Side-chain changes in an antibody Fv modelled against an Ignavibacteria protein

The target is a secretion system C-terminal sorting domain-containing protein from unclassified Ignavibacteria.

Target sequence: MNLTKNTDTNHLVPTEFYLCQNYPNPFNEKTIIKFCVAYKTKVKLEVFNSEGKMIKTLLDEEKEAGTYEVNWNIKNLPKGDYFYQLKAGNFISRKKLTIIK

Starting Fv, numbered sequentially along each chain: VH: EVQLVESGGGLVQPGGSLRLSCAASGFTSSSRIVHWVRQAPGKGLEWVGWIDPEDGTTNYADSVKGRFTISADTSKNTAYLQMNSLRAEDTAVYYCARAPDPDEDGPYWEGLFHYWGQGTLVTVSS VL: DIQMTQSPSSLSASVGDRVTITCRASQDIYRELAWYQQKPGKAPKLLIYSASKLQSGVPSRFSGSGSGTDFTLTISSLQPEDFATYYCQQYFGDYVTFGQGTKVEIK

In silico complex, binder last:
Amino acid sequence: MNLTKNTDTNHLVPTEFYLCQNYPNPFNEKTIIKFCVAYKTKVKLEVFNSEGKMIKTLLDEEKEAGTYEVNWNIKNLPKGDYFYQLKAGNFISRKKLTIIK
Amino acid sequence: EVQLVESGGGLVQPGGSLRLSCAASGFTSSSRIVHWVRQAPGKGLEWVGWIDPEDGTTNYADSVKGRFTISADTSKNTAYLQMNSLRAEDTAVYYCARAPDPDEDGPYWEGLFHYWGQGTLVTVSS
Amino acid sequence: DIQMTQSPSSLSASVGDRVTITCRASQDIYRELAWYQQKPGKAPKLLIYSASKLQSGVPSRFSGSGSGTDFTLTISSLQPEDFATYYCQQYFGDYVTFGQGTKVEIK
């Protein structure tokens, strides 16, 4: 898992929390999940199966305000629909992703 | 045996305060978000707010924001609803509710209420 | 805020009737919709989740359908124990909201 703070845009601090749709989607091996943090808080990014059971934690740490990316390389997961969720303070957002291979 | 039990309801005058408790037992995890939901007599269900016991974060409906505070004591598996500046329209049965633990049969989605307490009545009347 | 609008507010039906209740969300909530049954003096009971998935122990005469903004609960053959109030509920965002409820009464 790769986590990159975007240093080129660090002086442009987001005013809102936001979870982006992963790209590419659908995907077969790799995808990128982007999100925005409006103020310093604990951030958790988790992946769930179609029944809501957590299968992977991609990020669990405190983050300053900023824009972030998480690279996710899947290993040994069946194709199908999955969900990823950002919890940042009391902000909770969930989106669907699809594995095709 | 899995249970949620509310307590602390009663009669209170307008402008008064009351603290409700939601005691959880039989769960393997105290980390699931606990929600409060109320129902005025003869009316529908209204979400009040939630607390994440893991990190103490909370969220509230606009109708109670600034007057109600949700807290938790994980050592007692108990969540609390502190109600201040009570109004007649706060009269309701108050429920707590949560999703199942990961080691139970699904569904596991946060905000999906498989478990409810039996409720505690709060009456705000002069 | 995501508003949930149920229809009808009440209905009268006979045992054996097919009953249909609708719920509309003010924005796209995908399939993150639940249905609850509540009898007088009792807490609500979860019937349907993910718009169409039947909770364990719920009779197969209950079914749900829909996605996006429009959702339906159907009772295929109403039984005496089904006279109750039914609520839809979204769990899409970082809060939940309920529909206003539909009271199903014996004719």

All structures and binding effects described here are computed rather than measured.

The first candidate carries light Gly93Asn and ranks lower than the starting design, which remains the incumbent. The glycine, in CDR-L3, only grazes target Ile92, and with asparagine the complex cannot be modelled reliably. The loop may need glycine's small size or backbone freedom.

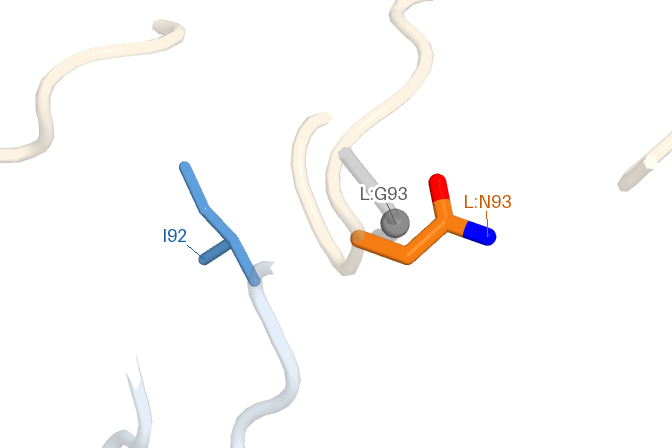
Light Gly93Asn near target Ile92, with the old side chain in gray, the new one in orange and target residues in blue. In every panel, a dashed line is a polar contact in that particular model; the discussion ignores those that don't recur across predictions.

Light Lys53Tyr, Tyr91Trp and Asp94Ser together are predicted to improve binding, and this candidate becomes the incumbent. In CDR-L2, Tyr53 gives up the lysine's salt bridge to target Glu51, instead lying against Ser50 and Glu51 and hydrogen bonding to Ser50. In CDR-L3, Trp91 keeps a backbone hydrogen bond to target Arg94 and extends its larger ring to Ile92. Light Ser94 replaces the aspartate's packing against Ile92 with hydrogen bonds to the target backbone at Asn90 and Ile92. Nearby contacts also shift, and this comparison cannot apportion the gain.

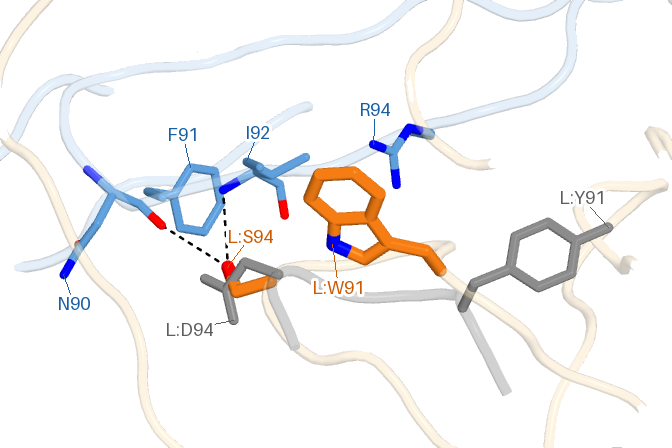
Light Asp94Ser and Tyr91Trp with target Asn90, Phe91, Ile92 and Arg94.

With heavy Thr57Ile, computed binding goes down. Both side chains at this CDR-H2 position rest against target Gly89 and Asn90, but only threonine hydrogen bonds to Lys87. Its hydroxyl therefore seems more useful than extra hydrocarbon, and it is retained.

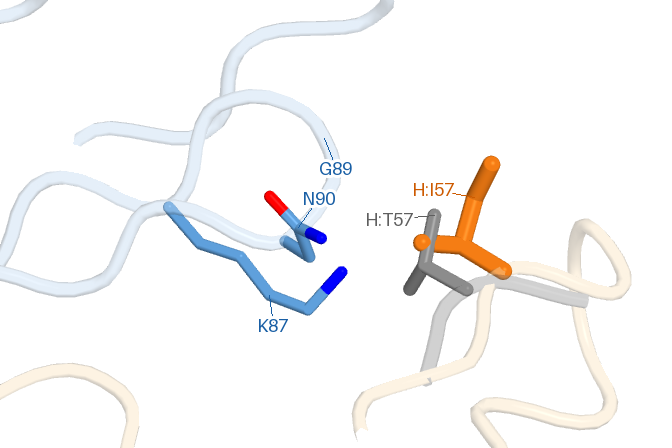
Heavy Thr57Ile with target Lys87, Gly89 and Asn90.

Light Phe92Leu is favored by the calculation and joins the incumbent. Leucine preserves the packing of this CDR-L3 position against target Arg94 and adds a hydrogen bond between their backbones. The smaller side chain may let the loop settle closer to the target strand.

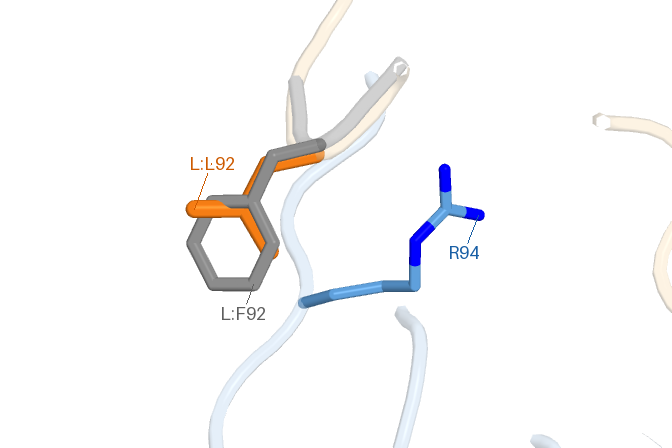
Light Phe92Leu beside target Arg94.

Predicted affinity is much lower for heavy Glu54Trp combined with light Trp91Glu and Ser94Leu, and the candidate is dropped. No dependable binding mode emerges. The changes remove the CDR-H2 carboxylate that pairs with target Lys44, the ring covering Ile92, and a hydroxyl suited to the target backbone around Asn90. Any of these losses could contribute.

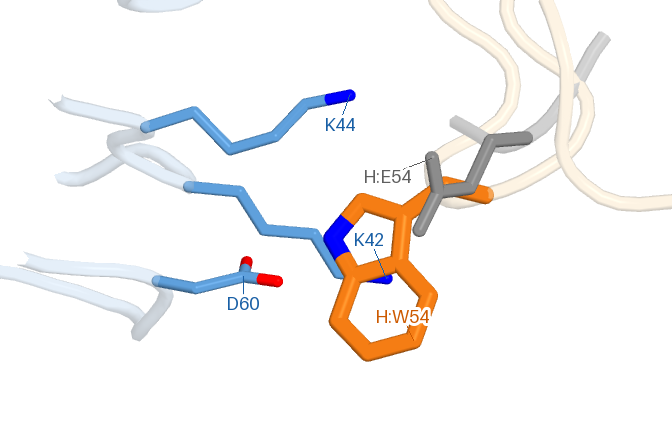
Heavy Glu54Trp with target Lys42, Lys44 and Asp60.

A candidate with heavy Asp52Trp, light Ser50Thr and light Tyr53Lys ranks far below the incumbent. Its placement on the target is uncertain, so only the old contacts offer clues. Heavy Asp52 forms a salt bridge with target Lys87, which tryptophan cannot do, while light Ser50 and Tyr53 both engage the target loop at Glu51. The separate effects are unresolved.

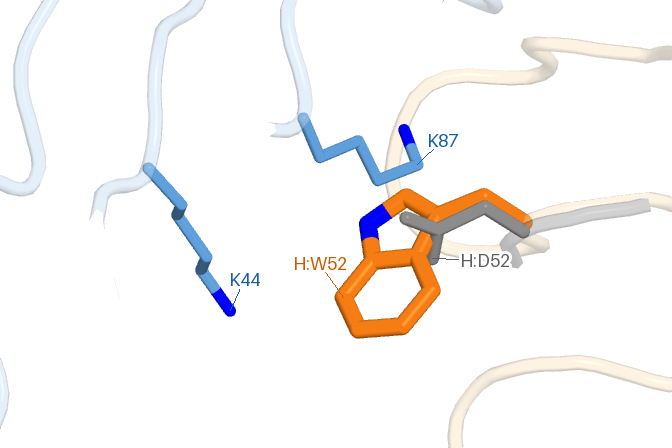
Heavy Asp52Trp near target Lys44 and Lys87, with the candidate laid onto the incumbent's pose.

Heavy Pro107Asp, light Arg31His and light Ser94Met are jointly predicted to impair binding severely, and none is kept. The modelled complex is unreliable. In the incumbent, Pro107 of CDR-H3 lies against target Met54 and shares a backbone hydrogen bond with it, so aspartate may loosen the loop while placing charge beside a nonpolar group. Methionine lacks the hydroxyl of light Ser94, and light Arg31 in CDR-L1 has only marginal contact with target Ser50 to lose.

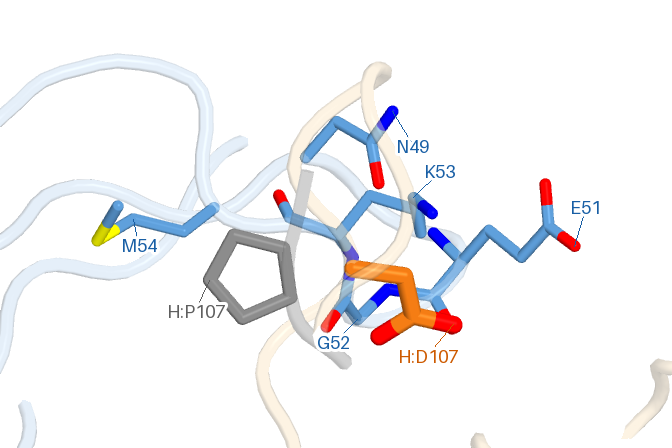
Heavy Pro107Asp overlaid on the incumbent's pose, with target Asn49, Glu51, Gly52, Lys53 and Met54.

The reversion light Trp91Tyr sends computed binding sharply down. Tyrosine holds the backbone hydrogen bond to target Arg94 but loses the packing against Ile92. Heavy Asp103 and Gly106 also release target Lys53, and heavy Asn59 loses its bond to Asn90, although light Glu32 gains a salt bridge with Arg94. This single change shows that tryptophan matters in the incumbent, perhaps because its larger ring helps seat both chains. Trp91 stays.

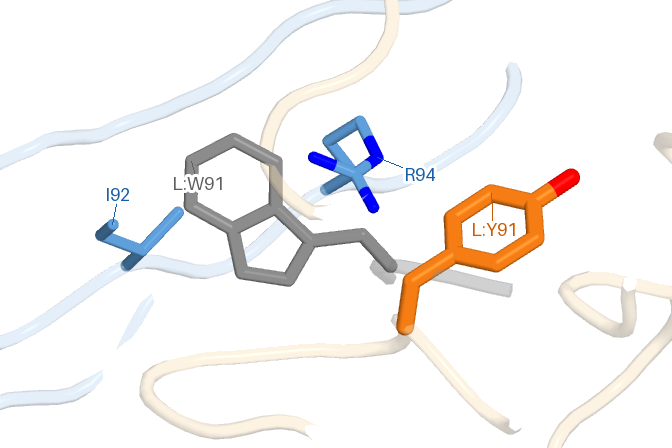
Light Trp91Tyr with target Ile92 and Arg94.

The combination of light Glu32Val, Ser50Arg and Leu92Gly is strongly disfavored by the calculation and is set aside. It yields no trustworthy arrangement of the complex. Before the changes, Glu32 touches target Phe83, Ser50 hydrogen bonds to the backbone of Glu51, and Leu92 lies along Arg94. Arginine may crowd the target loop and glycine removes a packing side chain, but no individual change can be blamed.

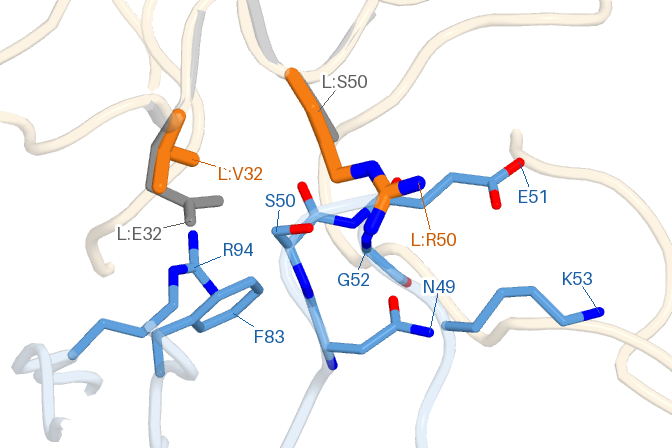
Light Ser50Arg and Glu32Val, laid onto the incumbent's pose, with target Asn49 through Lys53, Phe83 and Arg94.

Heavy Thr57Val with light Tyr53Leu and Leu92Tyr ranks much lower, leaving the incumbent in place. Valine, like isoleucine earlier, loses the hydrogen bond to target Lys87. Light Leu53 still touches target Glu51 but lets go of Ser50, while Tyr92 bonds to the backbone of Arg94 without the leucine's packing. CDR-H3 also loses polar contacts with target Lys53 and Met54. These combined losses apparently outweigh new contacts from heavy Tyr108 and light Glu32.

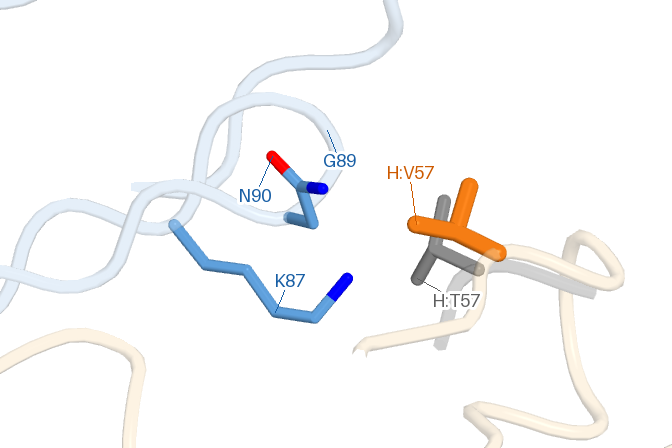
Heavy Thr57Val with target Lys87, Gly89 and Asn90.

For heavy Trp109Leu, predicted affinity is lower. Leucine at this CDR-H3 position still meets target Phe48, Gly52 and Arg94 and keeps the backbone bond to Gly52, but it no longer reaches Phe83. Heavy Gly106 also loses its bond to target Lys53. The broad indole ring probably covers this partly aromatic patch better, and it is kept.

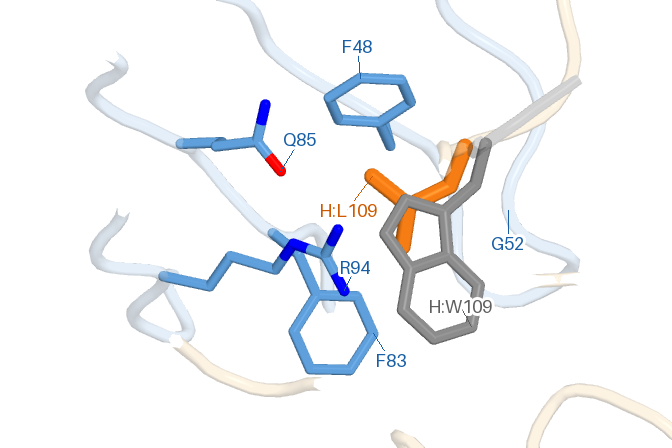
Heavy Trp109Leu with target Phe48, Gly52, Phe83, Gln85 and Arg94.

Heavy Asp52Tyr is predicted to impair binding greatly and is discarded. The salt bridge to target Lys87 is no longer possible, and the Fv has no well-defined placement. As with tryptophan here, a bulky neutral ring seems a poor substitute for a compact carboxylate, and this time no other change is involved.

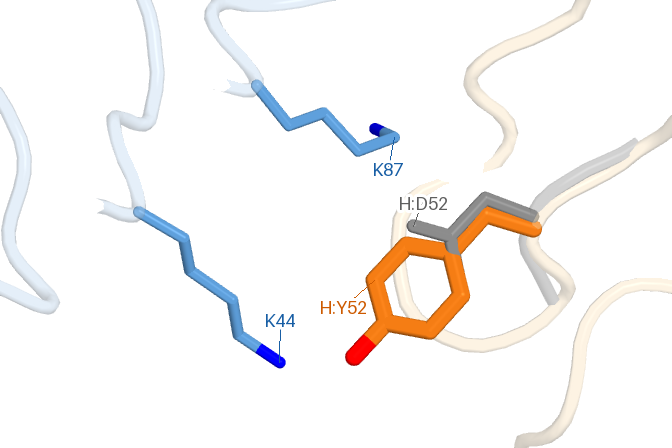
Heavy Asp52Tyr superimposed on the incumbent's pose, near target Lys44 and Lys87.

Computed binding goes down with heavy Tyr108Phe, so CDR-H3 keeps its tyrosine. Phenylalanine maintains the contact with target Lys53 and adds one with Gly52. The change removes only a hydroxyl, and the contacts do not explain the decline.

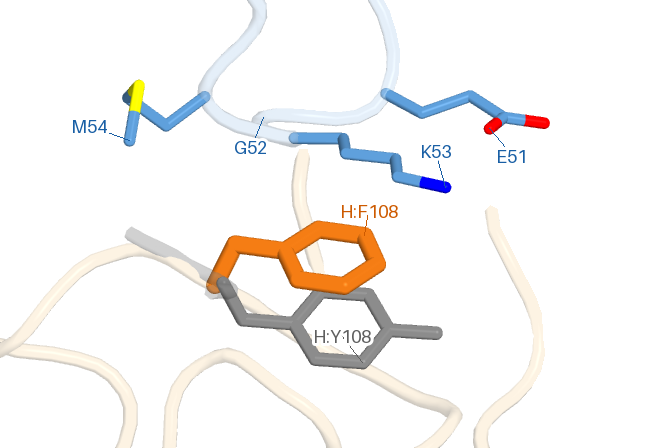
Heavy Tyr108Phe with target Glu51, Gly52, Lys53 and Met54.

Light Glu32Leu ranks far higher and gives a new incumbent. In the preceding design, this CDR-L1 glutamate sits against target Phe83 without the salt bridge to Arg94 that it makes at the start. Leucine contacts both residues. A nonpolar group plausibly suits the phenyl ring and the arginine's hydrocarbon stem while avoiding burial of an unpaired charge. The shorter valine appeared only alongside other changes, so its own suitability is unknown.

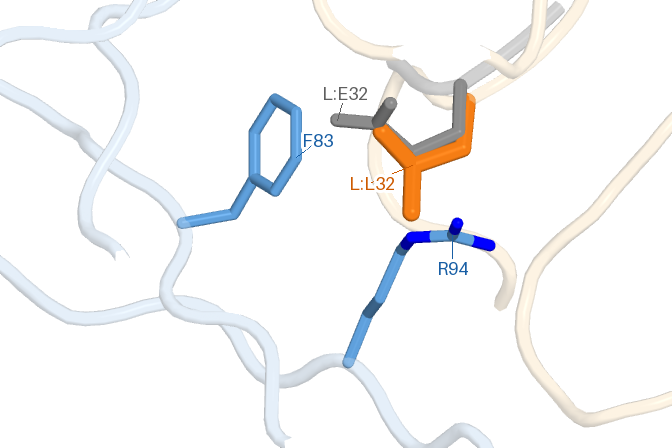
Light Glu32Leu with target Phe83 and Arg94.

The calculation disfavors heavy Asp52Asn, and aspartate is retained. Asparagine is similar in size but neutral, and it only brushes target Lys87. Heavy Trp50, Asp55 and Thr57 also lose hold of that lysine, which pairs with heavy Glu110 instead. Together with the aromatic substitutions, this suggests that the charge of Asp52 organizes the contacts around Lys87.

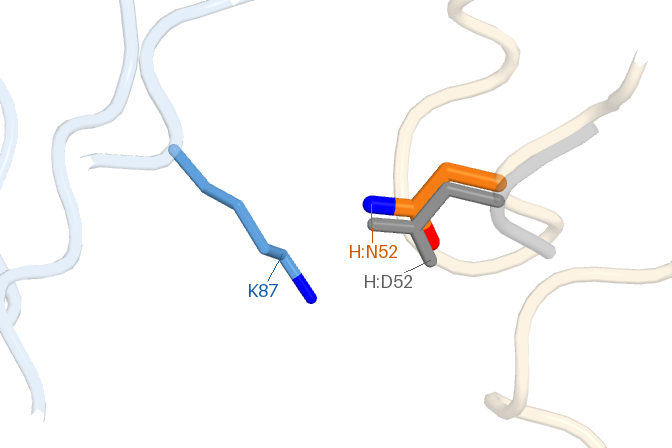
Heavy Asp52Asn beside target Lys87.

With light Arg31Gly, Tyr49Leu and Ser94Arg, predicted affinity is much lower, and the incumbent stands. Gly31 has no persistent contact, and Leu49 loses the framework tyrosine's hydrogen bond and close packing with target Glu51. Heavy Tyr108 and light Ser50 also lose hydrogen bonds to Glu51. Light Arg94 does bond to target Asn90 and lie against Ile92, so the weakened hold on Glu51 is a plausible cause, though the changes are not separated.

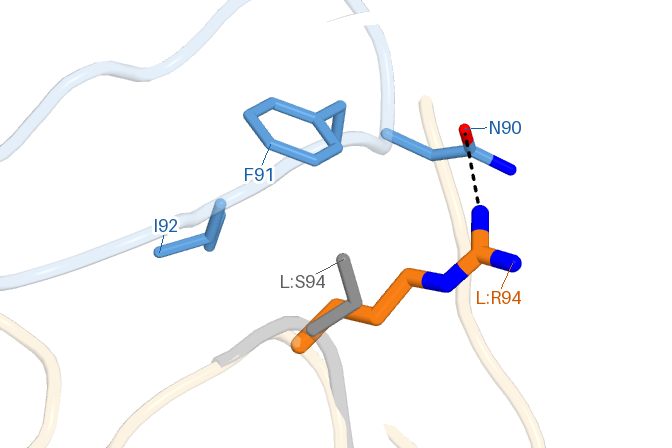
Light Ser94Arg with target Asn90, Phe91 and Ile92.

Heavy Thr58Asn leaves computed binding essentially unchanged and is not adopted. This CDR-H2 position hydrogen bonds to target Asn90 through its backbone, which probably explains why either side chain serves. Heavy Thr57 gains a bond to the backbone of target Gly89, while heavy Asn59 loses packing against Asn90.

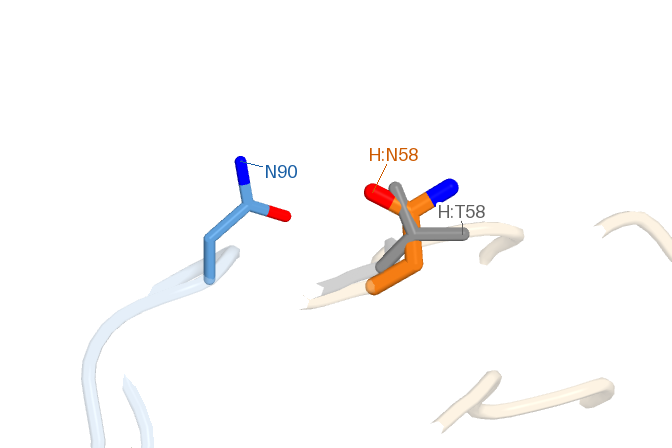
Heavy Thr58Asn beside target Asn90.

Light Ser50Asn ranks about level with the incumbent, which keeps its serine. Asparagine preserves the hydrogen bond to the backbone of target Glu51 and adds one to that of target Ser50, but loses the packing against Glu51. The gain and loss may offset each other.

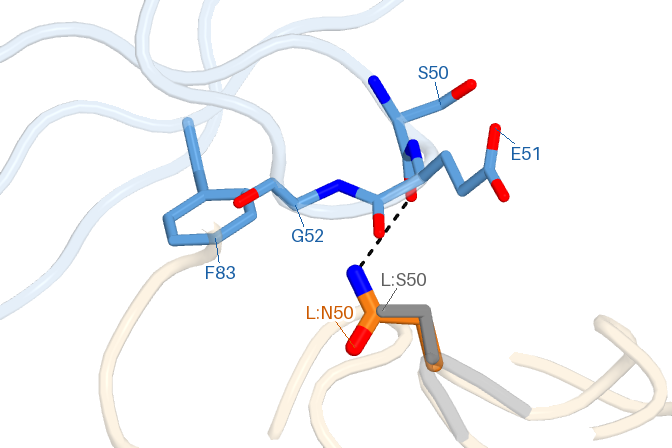
Light Ser50Asn with target Ser50, Glu51, Gly52 and Phe83.

The best design overall carries light Glu32Leu, Lys53Tyr, Tyr91Trp, Phe92Leu and Asp94Ser, with the heavy chain unchanged. It ranks far higher than the starting design, and its interface is modelled with confidence.

Final Fv: VH: EVQLVESGGGLVQPGGSLRLSCAASGFTSSSRIVHWVRQAPGKGLEWVGWIDPEDGTTNYADSVKGRFTISADTSKNTAYLQMNSLRAEDTAVYYCARAPDPDEDGPYWEGLFHYWGQGTLVTVSS VL: DIQMTQSPSSLSASVGDRVTITCRASQDIYRLLAWYQQKPGKAPKLLIYSASYLQSGVPSRFSGSGSGTDFTLTISSLQPEDFATYYCQQWLGSYVTFGQGTKVEIK

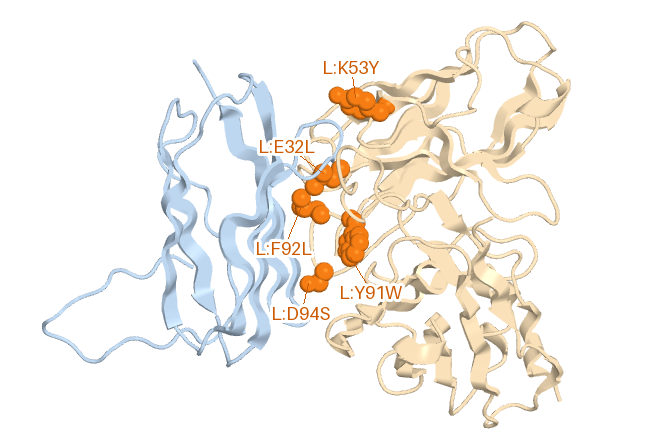
The whole final complex, with the target in pale blue, the binder in pale orange and side chains that differ from the start as orange spheres.

The predictions favor broad nonpolar coverage of target Phe48, Phe83, Ile92 and the stem of Arg94. Tryptophans at heavy 109 and light 91 and leucines at light 32 and 92 supply it, with backbone hydrogen bonds tying CDR-L3 to the target strand. Around target Lys87, they favor a compact acid at heavy 52 and a hydroxyl at heavy 57, accompanied by heavy Asp55 and by heavy Glu54, which pairs with Lys42 and Lys44. The target loop from Ser50 to Met54 is met by tyrosines at light 49, light 53 and heavy 108, along with heavy Asp103 and Pro107, although of these only Tyr108 is tested alone. Small residues appear to suit light 93 and 94, the latter on evidence from combined changes, while heavy 58 and light 50 tolerate asparagine. The calculations argue against neutralizing or enlarging heavy Asp52, removing the hydroxyl of heavy Thr57 or Tyr108, shrinking either tryptophan, or leaving an unpaired charge against target Phe83.